# Designing a minibinder against an Immunity MXAN-0049 protein

A phenylalanine on one of the target's loops offers its ring to two binder helices at once. The target is an Immunity MXAN-0049 protein domain-containing protein from Paenibacillus, possibly just one domain of it, and the binder has 94 residues and three helices. All structures and binding outcomes here come from prediction, not experiment.

Target sequence: MKVWKWGYESDKYDSFTFPNRDAVSQYLDPYFNGTVIGEKWGVVPFETYRSRKRCDCTGIGSHIPIFGERTVEVLAPYLNSNVELLPLQHPSKRFYAVNVIRLIDALDYENSEVEYVEGHPGFVRDVHRFAFKLDVIQESPIFMIPEYKSLRIFVTDTFKEAVEANGLKGFTFELLWDSEMNNDAEADLEWQYQEALAAVERNKGEEFSFDEAIKRMEAGESLASGQWRLQQAPDGTIRLGNLQADGSYNWIQPIFYPPVLLDLKWHVVNSLPVK

Starting binder: NEYVKKMYEKIRKLRIKYYWEFADARQDGKLKNPEFAEIGEKLSEDFLELSKEAEKFFFEMLEMGEPKEEAEAMFILLRKIEETKNELYKILMQ

Computed backbone of the complex, before any changes:
Amino acid sequence: MKVWKWGYESDKYDSFTFPNRDAVSQYLDPYFNGTVIGEKWGVVPFETYRSRKRCDCTGIGSHIPIFGERTVEVLAPYLNSNVELLPLQHPSKRFYAVNVIRLIDALDYENSEVEYVEGHPGFVRDVHRFAFKLDVIQESPIFMIPEYKSLRIFVTDTFKEAVEANGLKGFTFELLWDSEMNNDAEADLEWQYQEALAAVERNKGEEFSFDEAIKRMEAGESLASGQWRLQQAPDGTIRLGNLQADGSYNWIQPIFYPPVLLDLKWHVVNSLPVK
Amino acid sequence: NEYVKKMYEKIRKLRIKYYWEFADARQDGKLKNPEFAEIGEKLSEDFLELSKEAEKFFFEMLEMGEPKEEAEAMFILLRKIEETKNELYKILMQ
Repeated sequence: MKVWKWGYESDKYDSFTFPNRDAVSQYLDPYFNGTVIGEKWGVVPFETYRSRKRCDCTGIGSHIPIFGERTVEVLAPYLNSNVELLPLQHPSKRFYAVNVIRLIDALDYENSEVEYVEGHPGFVRDVHRFAFKLDVIQESPIFMIPEYKSLRIFVTDTFKEAVEANGLKGFTFELLWDSEMNNDAEADLEWQYQEALAAVERNKGEEFSFDEAIKRMEAGESLASGQWRLQQAPDGTIRLGNLQADGSYNWIQPIFYPPVLLDLKWHVVNSLPVK
Repeated sequence: NEYVKKMYEKIRKLRIKYYWEFADARQDGKLKNPEFAEIGEKLSEDFLELSKEAEKFFFEMLEMGEPKEEAEAMFILLRKIEETKNELYKILMQ
């Protein structure tokens, strides 16, 4: 069984807007957190902003799917009691905001790689490698988990296959976990990561402190320490990179420097393209 | 709770500002590559400032011993700031 992160394509298809800001504040901002809205739902105007290809799915952020009429009809067996369908007022088409109410403790902490807020283990900051409890998700083709409440929608292969078999347009799916991934596949991924790390270490030159690294970065140089990179983007903002198994970097705009960076030894590297 | 409400309003204002700014620029057909970079840069700056504020509130709530549920609500908003920025970047890249 596989679990996927639900998403929607934002470039290829029609784009939409919410012309009534008060309706957004009243009906969208305070909800979509795993609780039933029911009779509290009201009129929420919804318009096609830019016409492109017709889509069967769009969304609001990462946690509110918007389904067209065909999607609702086709996926009804999978939606059922897992969601609440909330009509949007569109001039010519039927669209529904999807309130995923199936909020379940599906994260397998033993087999997941979980990062906590430093000093506050009650707060999950991120999950770097997902694993799920099969017995919890078997009858839940679409769901949320508490660790990503109001942040992500999770779907199983059952949901994804129904979307694809019916030619529904506008959906995206990012693979998060495969219950059938064996130890050899995990070992291969770990080996690839260690080789990418080793390549960085083999090519390092003079090492220096974090303070010197920041000074050099401000002077236009790019810095690395193990899995980490620091450089400036063209807009002058700082980018923190984390090495991936394929040798690429996952870049973020750091709000603060994680304390682990301060104790590392840094060295100059060739700049990489960042945005 | 007051921090959470203020933060929701700020996220929504930035989303509306940049959603309409991108949409208007693309609809107008006058947008050039340098203009995309400038809008993207300003977006990054605004959301970085908002992220710093949300993080400050979150840790202040923890230090003041606020109920876990309210600190959790602020923490979700901190994570939503990055999500909203990423959504707007998708629109920019179209």

That ring belongs to the target's Phe123, and the binder's Phe58, Leu62, Ala71 and Phe75 gather around it. Each step is compared with the parent sequence, meaning the best design so far.

## Step 1: L48E/K68Y

L48E/K68Y is predicted to improve binding. On binder helix 3, Lys68 only grazes the target's Gly122 and Phe123, whereas Tyr68 rests against Phe123. An aromatic ring plausibly suits that nonpolar neighbour better than a charged chain does. Position 48, on binder helix 2, has no lasting contact as either leucine or glutamate. The tyrosine is the more obvious explanation, but neither substitution is tested alone. Both enter the parent sequence.

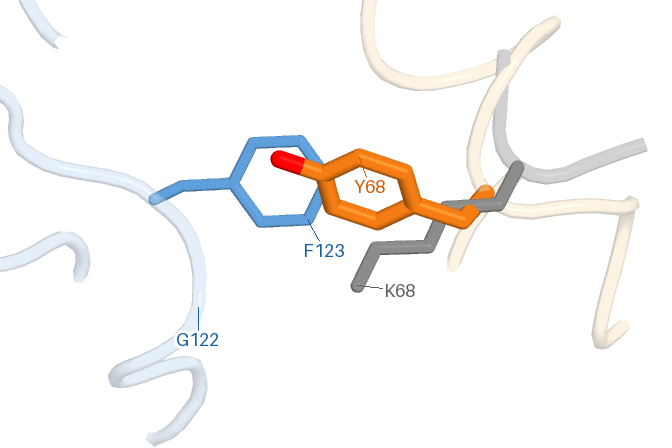
K68Y beside the target's Gly122 and Phe123, with the old binder overlaid on the new pose, the old side chain gray, the new one orange and target residues blue. Each close-up shows one of several predicted models, with close polar atoms joined by dashes; a bond that most other predictions lack is treated as absent in the text.

## Step 2: L62E/E72P

With L62E/E72P, the design is expected to be a much weaker binder. In the parent, Leu62 on binder helix 2 lies against the target's His120 and Phe123, and Glu72 on helix 3 forms a salt bridge with the target's Lys149. The variant cannot be placed reliably on the target, so its contacts are unknown. A carboxylate in a nonpolar patch could be costly, as could a proline that breaks helical hydrogen bonding. Neither is kept.

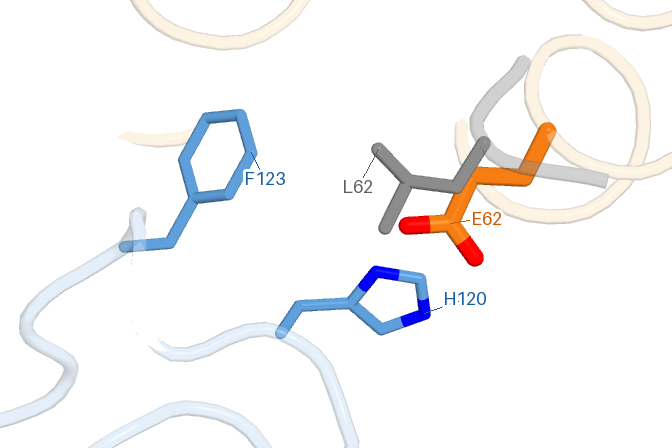
L62E near the target's His120 and Phe123, with the variant overlaid on the earlier pose.

## Step 3: K32R/L62Y

K32R/L62Y gives a poorer predicted binder. The binder's Tyr62 touches the target's His120 and Phe123, just as leucine does. In the binder's first loop, Lys32 brushes the target's Glu218, while Arg32 leans on the target's Ile238. The binder's Lys90 also comes near the target's Lys5, another positive charge. That repulsion or the tyrosine's bulk may matter, but the contacts give no clear cause. The parent sequence stands.

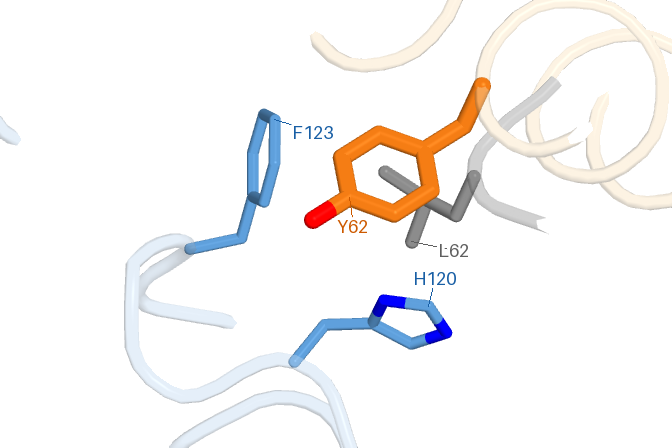
L62Y with the target's His120 and Phe123.

## Step 4: L31F/L62E

L31F/L62E is predicted to impair binding severely. Leu31, in the binder's first loop, sits against the target's Pro254, Ile255 and Phe256, and Leu62 covers the target's His120 and Phe123. Again no trustworthy pose emerges. Glu62 is common to this variant and that of step 2, which suggests that a charge fits badly there, although the larger ring at 31 could contribute. Both substitutions are dropped.

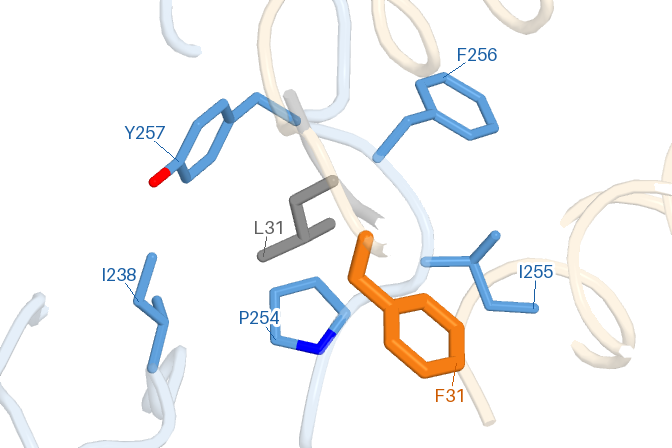
L31F near the target's Ile238, Pro254, Ile255, Phe256 and Tyr257, with the variant overlaid on the earlier pose.

## Step 5: E41K

E41K is predicted to strengthen binding greatly. Glu41, on binder helix 2, makes only glancing contact with the target's Pro259 and Leu262, while Lys41 lies against the target's Phe256. Lysine's long hydrocarbon stem and positive tip can both suit an aromatic ring.

The binder also settles into a different position. On helix 1, its Arg15 takes over from Arg12 in the salt bridge with the target's Asp29, and its Tyr19 meets the target's Ile60. The gain belongs to this one substitution, but may arise from the wider rearrangement. Lys41 joins the parent sequence.

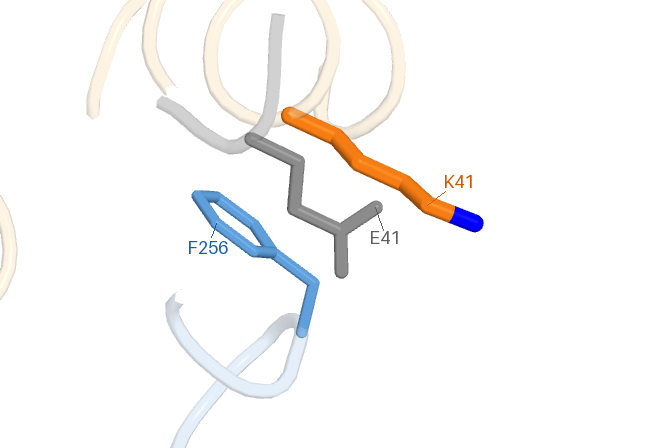
E41K beside the target's Phe256, with the old binder overlaid on the new pose.

## Step 6: K41E/R79M

K41E/R79M makes a far poorer predicted binder. The restored Glu41 still touches the target's Phe256, but the binder's Arg15–Asp29 and Tyr19–Ile60 contacts with the target disappear. On binder helix 3, Arg79 hydrogen-bonds to the backbone of the target's Arg125 and Glu147 and lies along its Tyr148 and Leu151. Methionine cannot donate those bonds and keeps only Leu151. Because this variant also undoes step 5, the loss cannot be assigned to Met79. The parent keeps Lys41 and Arg79.

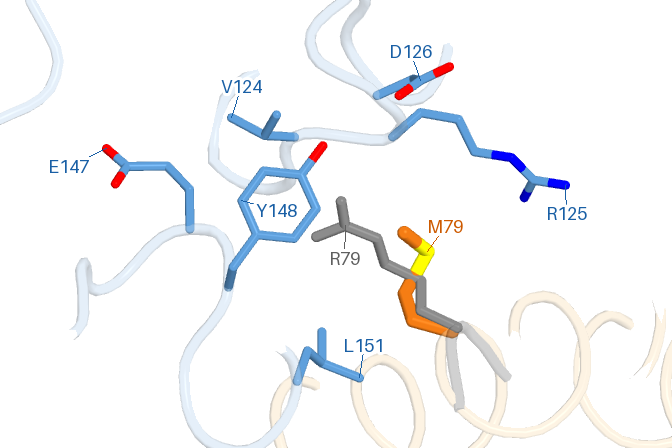
R79M among the target's Val124, Arg125, Asp126, Glu147, Tyr148 and Leu151.

## Step 7: A73R

A73R is predicted to weaken binding. Neither alanine nor arginine makes a persistent target contact from this position on binder helix 3. Farther away, the binder's Tyr19 loses its hydrogen bond and packing with the target's Gly61, and the binder's Tyr8 replaces Arg12 against the target's Asp29. The effect appears indirect, and the contacts do not reveal how it arises. Ala73 stays.

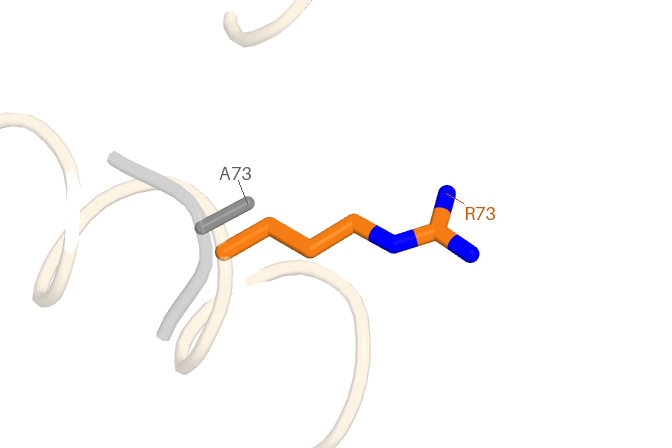
A73R, with no target residue close enough to be drawn.

## Step 8: A37G/R79F

A37G/R79F is expected to be a far weaker binder. Ala37, on binder helix 2, touches the target's Ile255; glycine loses that contact and tends to destabilize helices. The binder's Phe79 lies against the target's Arg125 but gives up arginine's backbone hydrogen bonds and its contacts with the target's Tyr148 and Leu151. The binder moves, breaking the salt bridge from its Asp28 to the target's Arg50. Either substitution could be responsible, and neither is carried forward.

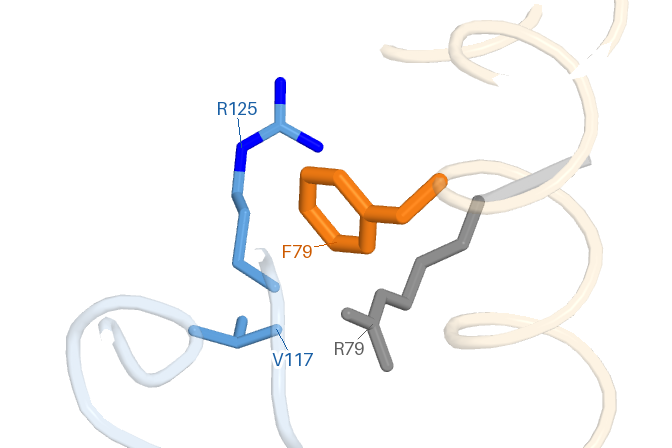
R79F near the target's Val117 and Arg125, with the old binder overlaid on the new pose.

## Step 9: I16L/Y68L

I16L/Y68L leaves predicted binding about the same. On binder helix 1, Ile16 skims the target's Ser25, Leu28 and Asp29, while Leu16 sits more firmly against Leu28. The binder's Leu68 still covers the target's Phe123 but lacks tyrosine's hydrogen bond to the Gly122 backbone. Nonpolar contact may be what position 68 mainly supplies, unless the two changes offset each other. The parent sequence is retained.

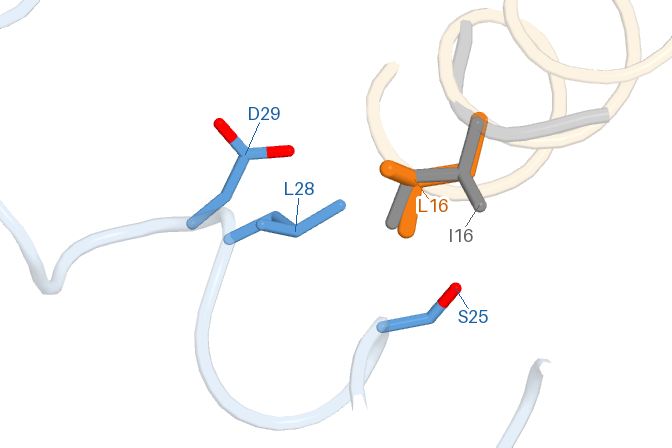
I16L beside the target's Ser25, Leu28 and Asp29.

## Step 10: R15N/D24Q

Predicted binding hardly changes with R15N/D24Q. Both positions are on binder helix 1. Asn15 loses arginine's salt bridge to the target's Asp29. Gln24 trades aspartate's salt bridge to the target's Arg21 for hydrogen bonds to Arg21 and Tyr49. Neither charge pair seems essential, perhaps because water competes for such groups, so the Arg15 bridge alone is unlikely to explain step 5. The pair is not adopted.

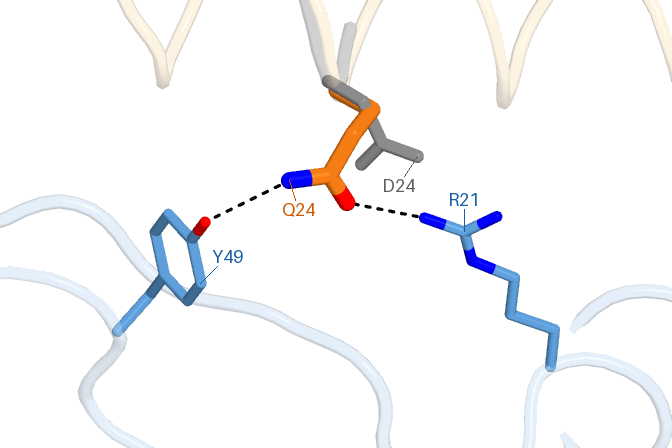
D24Q with the target's Arg21 and Tyr49.

## Step 11: L78Y

L78Y is neither a better nor a poorer predicted binder. Leu78, on binder helix 3, has no regular target partner, while the longer Tyr78 hydrogen-bonds to the target's Arg125. Meanwhile the binder's Ala71 loses the target's Phe123, and its Phe75 loses Arg125. The new bond may merely compensate for lost packing. Leu78 remains.

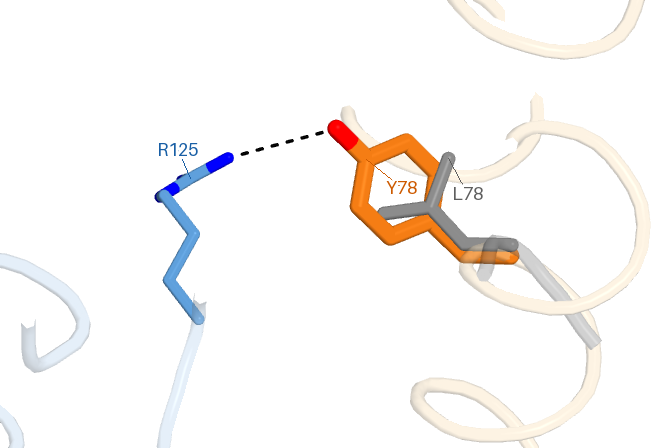
L78Y beside the target's Arg125.

## Step 12: Q27N/E82D

Q27N/E82D is expected to be a stronger binder. Each side chain shortens by one carbon. On binder helix 1, Asn27 preserves glutamine's hydrogen bond to the target's Phe16 backbone and its contact with Tyr49, but the binder's backbone bond to the target's Arg50 goes. On helix 3, Asp82 loses glutamate's salt bridge to the target's Arg125.

These local changes do not explain the gain. It may come from elsewhere: the binder's Arg26 now hydrogen-bonds to the target's Tyr8, its Lys32 pairs with the target's Asp11, and its Arg79 no longer sits near the positive charge of the target's Arg125. Both substitutions enter the parent sequence.

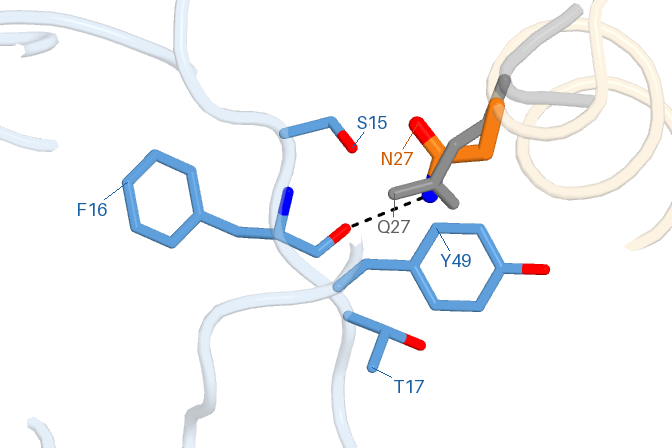
Q27N among the target's Ser15, Phe16, Thr17 and Tyr49.

## Step 13: K52R/R79Q

K52R/R79Q has little effect on predicted binding. On binder helix 2, Arg52 maintains lysine's salt bridge to the target's Asp263. The binder's Gln79 keeps the hydrogen bond to the target's Arg125 backbone and the contact with Leu151, but loses Val124, Glu147 and Tyr148. Arginine is therefore not indispensable here. Glutamine can donate hydrogen bonds, unlike methionine and phenylalanine, which may explain the difference, though each came with a second substitution. The parent is unchanged.

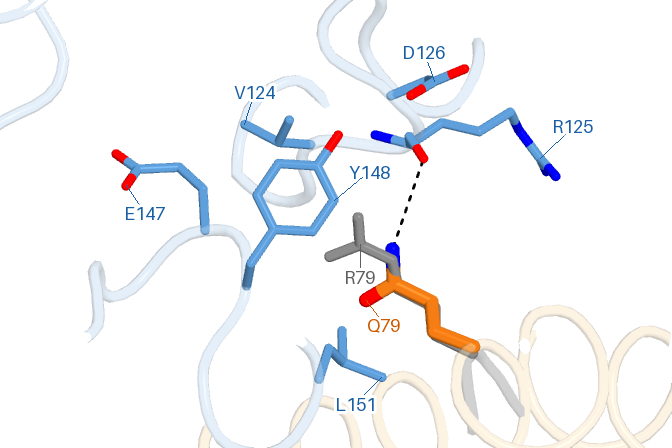
R79Q among the target's Val124, Arg125, Asp126, Glu147, Tyr148 and Leu151.

## Step 14: E83S/L92T

With E83S/L92T, binding is predicted to stay much as it is. On binder helix 3, Ser83 replaces glutamate's salt bridge to the target's Arg152 with a hydrogen bond to its Ser62. The binder's Thr92 touches the target's Phe256 as leucine does, plausibly through its methyl group. Smaller side chains seem tolerated at these positions, but neither is kept.

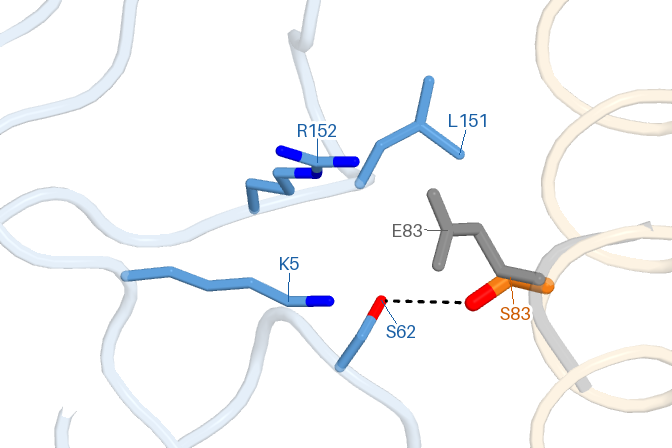
E83S near the target's Lys5, Ser62, Leu151 and Arg152.

## Step 15: S44A/I76V

S44A/I76V is expected to bind about as well as the parent. On binder helix 2, alanine fits against the target's Phe256 and Pro259 just as serine does, suggesting that the hydroxyl adds little. On helix 3, Ile76 and Val76 both make only light contact with the target's Lys149, Ser150 and Leu151. The parent sequence again stands.

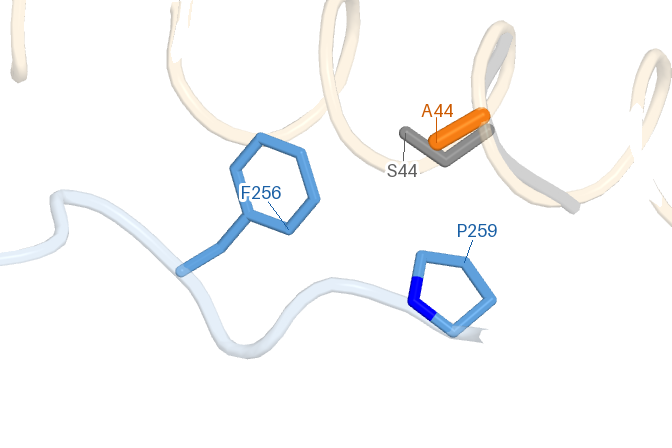
S44A against the target's Phe256 and Pro259.

## The final design

The best design is that of step 12, which carries Q27N/E41K/L48E/K68Y/E82D. It is a far better predicted binder than the starting sequence, and its interface is modelled with confidence.

Final binder: NEYVKKMYEKIRKLRIKYYWEFADARNDGKLKNPEFAEIGKKLSEDFEELSKEAEKFFFEMLEMGEPYEEAEAMFILLRKIDETKNELYKILMQ

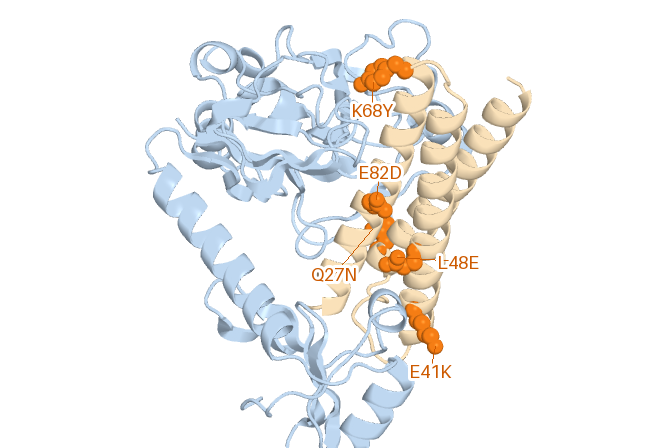
The final complex, with the target pale blue, the binder pale orange and side chains that differ from the start as orange spheres.

## What this target wants from a binder

The predictions favor nonpolar cover for the target's Val117, His120 and Phe123, supplied by the binder's Phe58, Phe59, Leu62, Ala71 and Phe75, with tyrosine or leucine at 68. At the target's Ile255, Phe256 and Pro259, they favor lysine at binder position 41, the clearest single gain, alongside Ala37 and a small residue at 44. Binder position 79 appears to need a hydrogen-bond donor, arginine or glutamine, for the backbone around the target's Arg125.

On binder helix 1, Tyr19 and Trp20 pack against the target's Ile60 and Val24 respectively, though neither is varied, and Asn27 bonds to the target's Phe16 backbone. The salt bridges from binder positions 15, 24, 82 and 83 look replaceable.

The predictions argue against glutamate at binder positions 41 and 62 and arginine at 73. With less certainty, because each appears only in a pair, they also disfavor Phe31, Arg32, Gly37, Tyr62, Pro72, and methionine or phenylalanine at 79.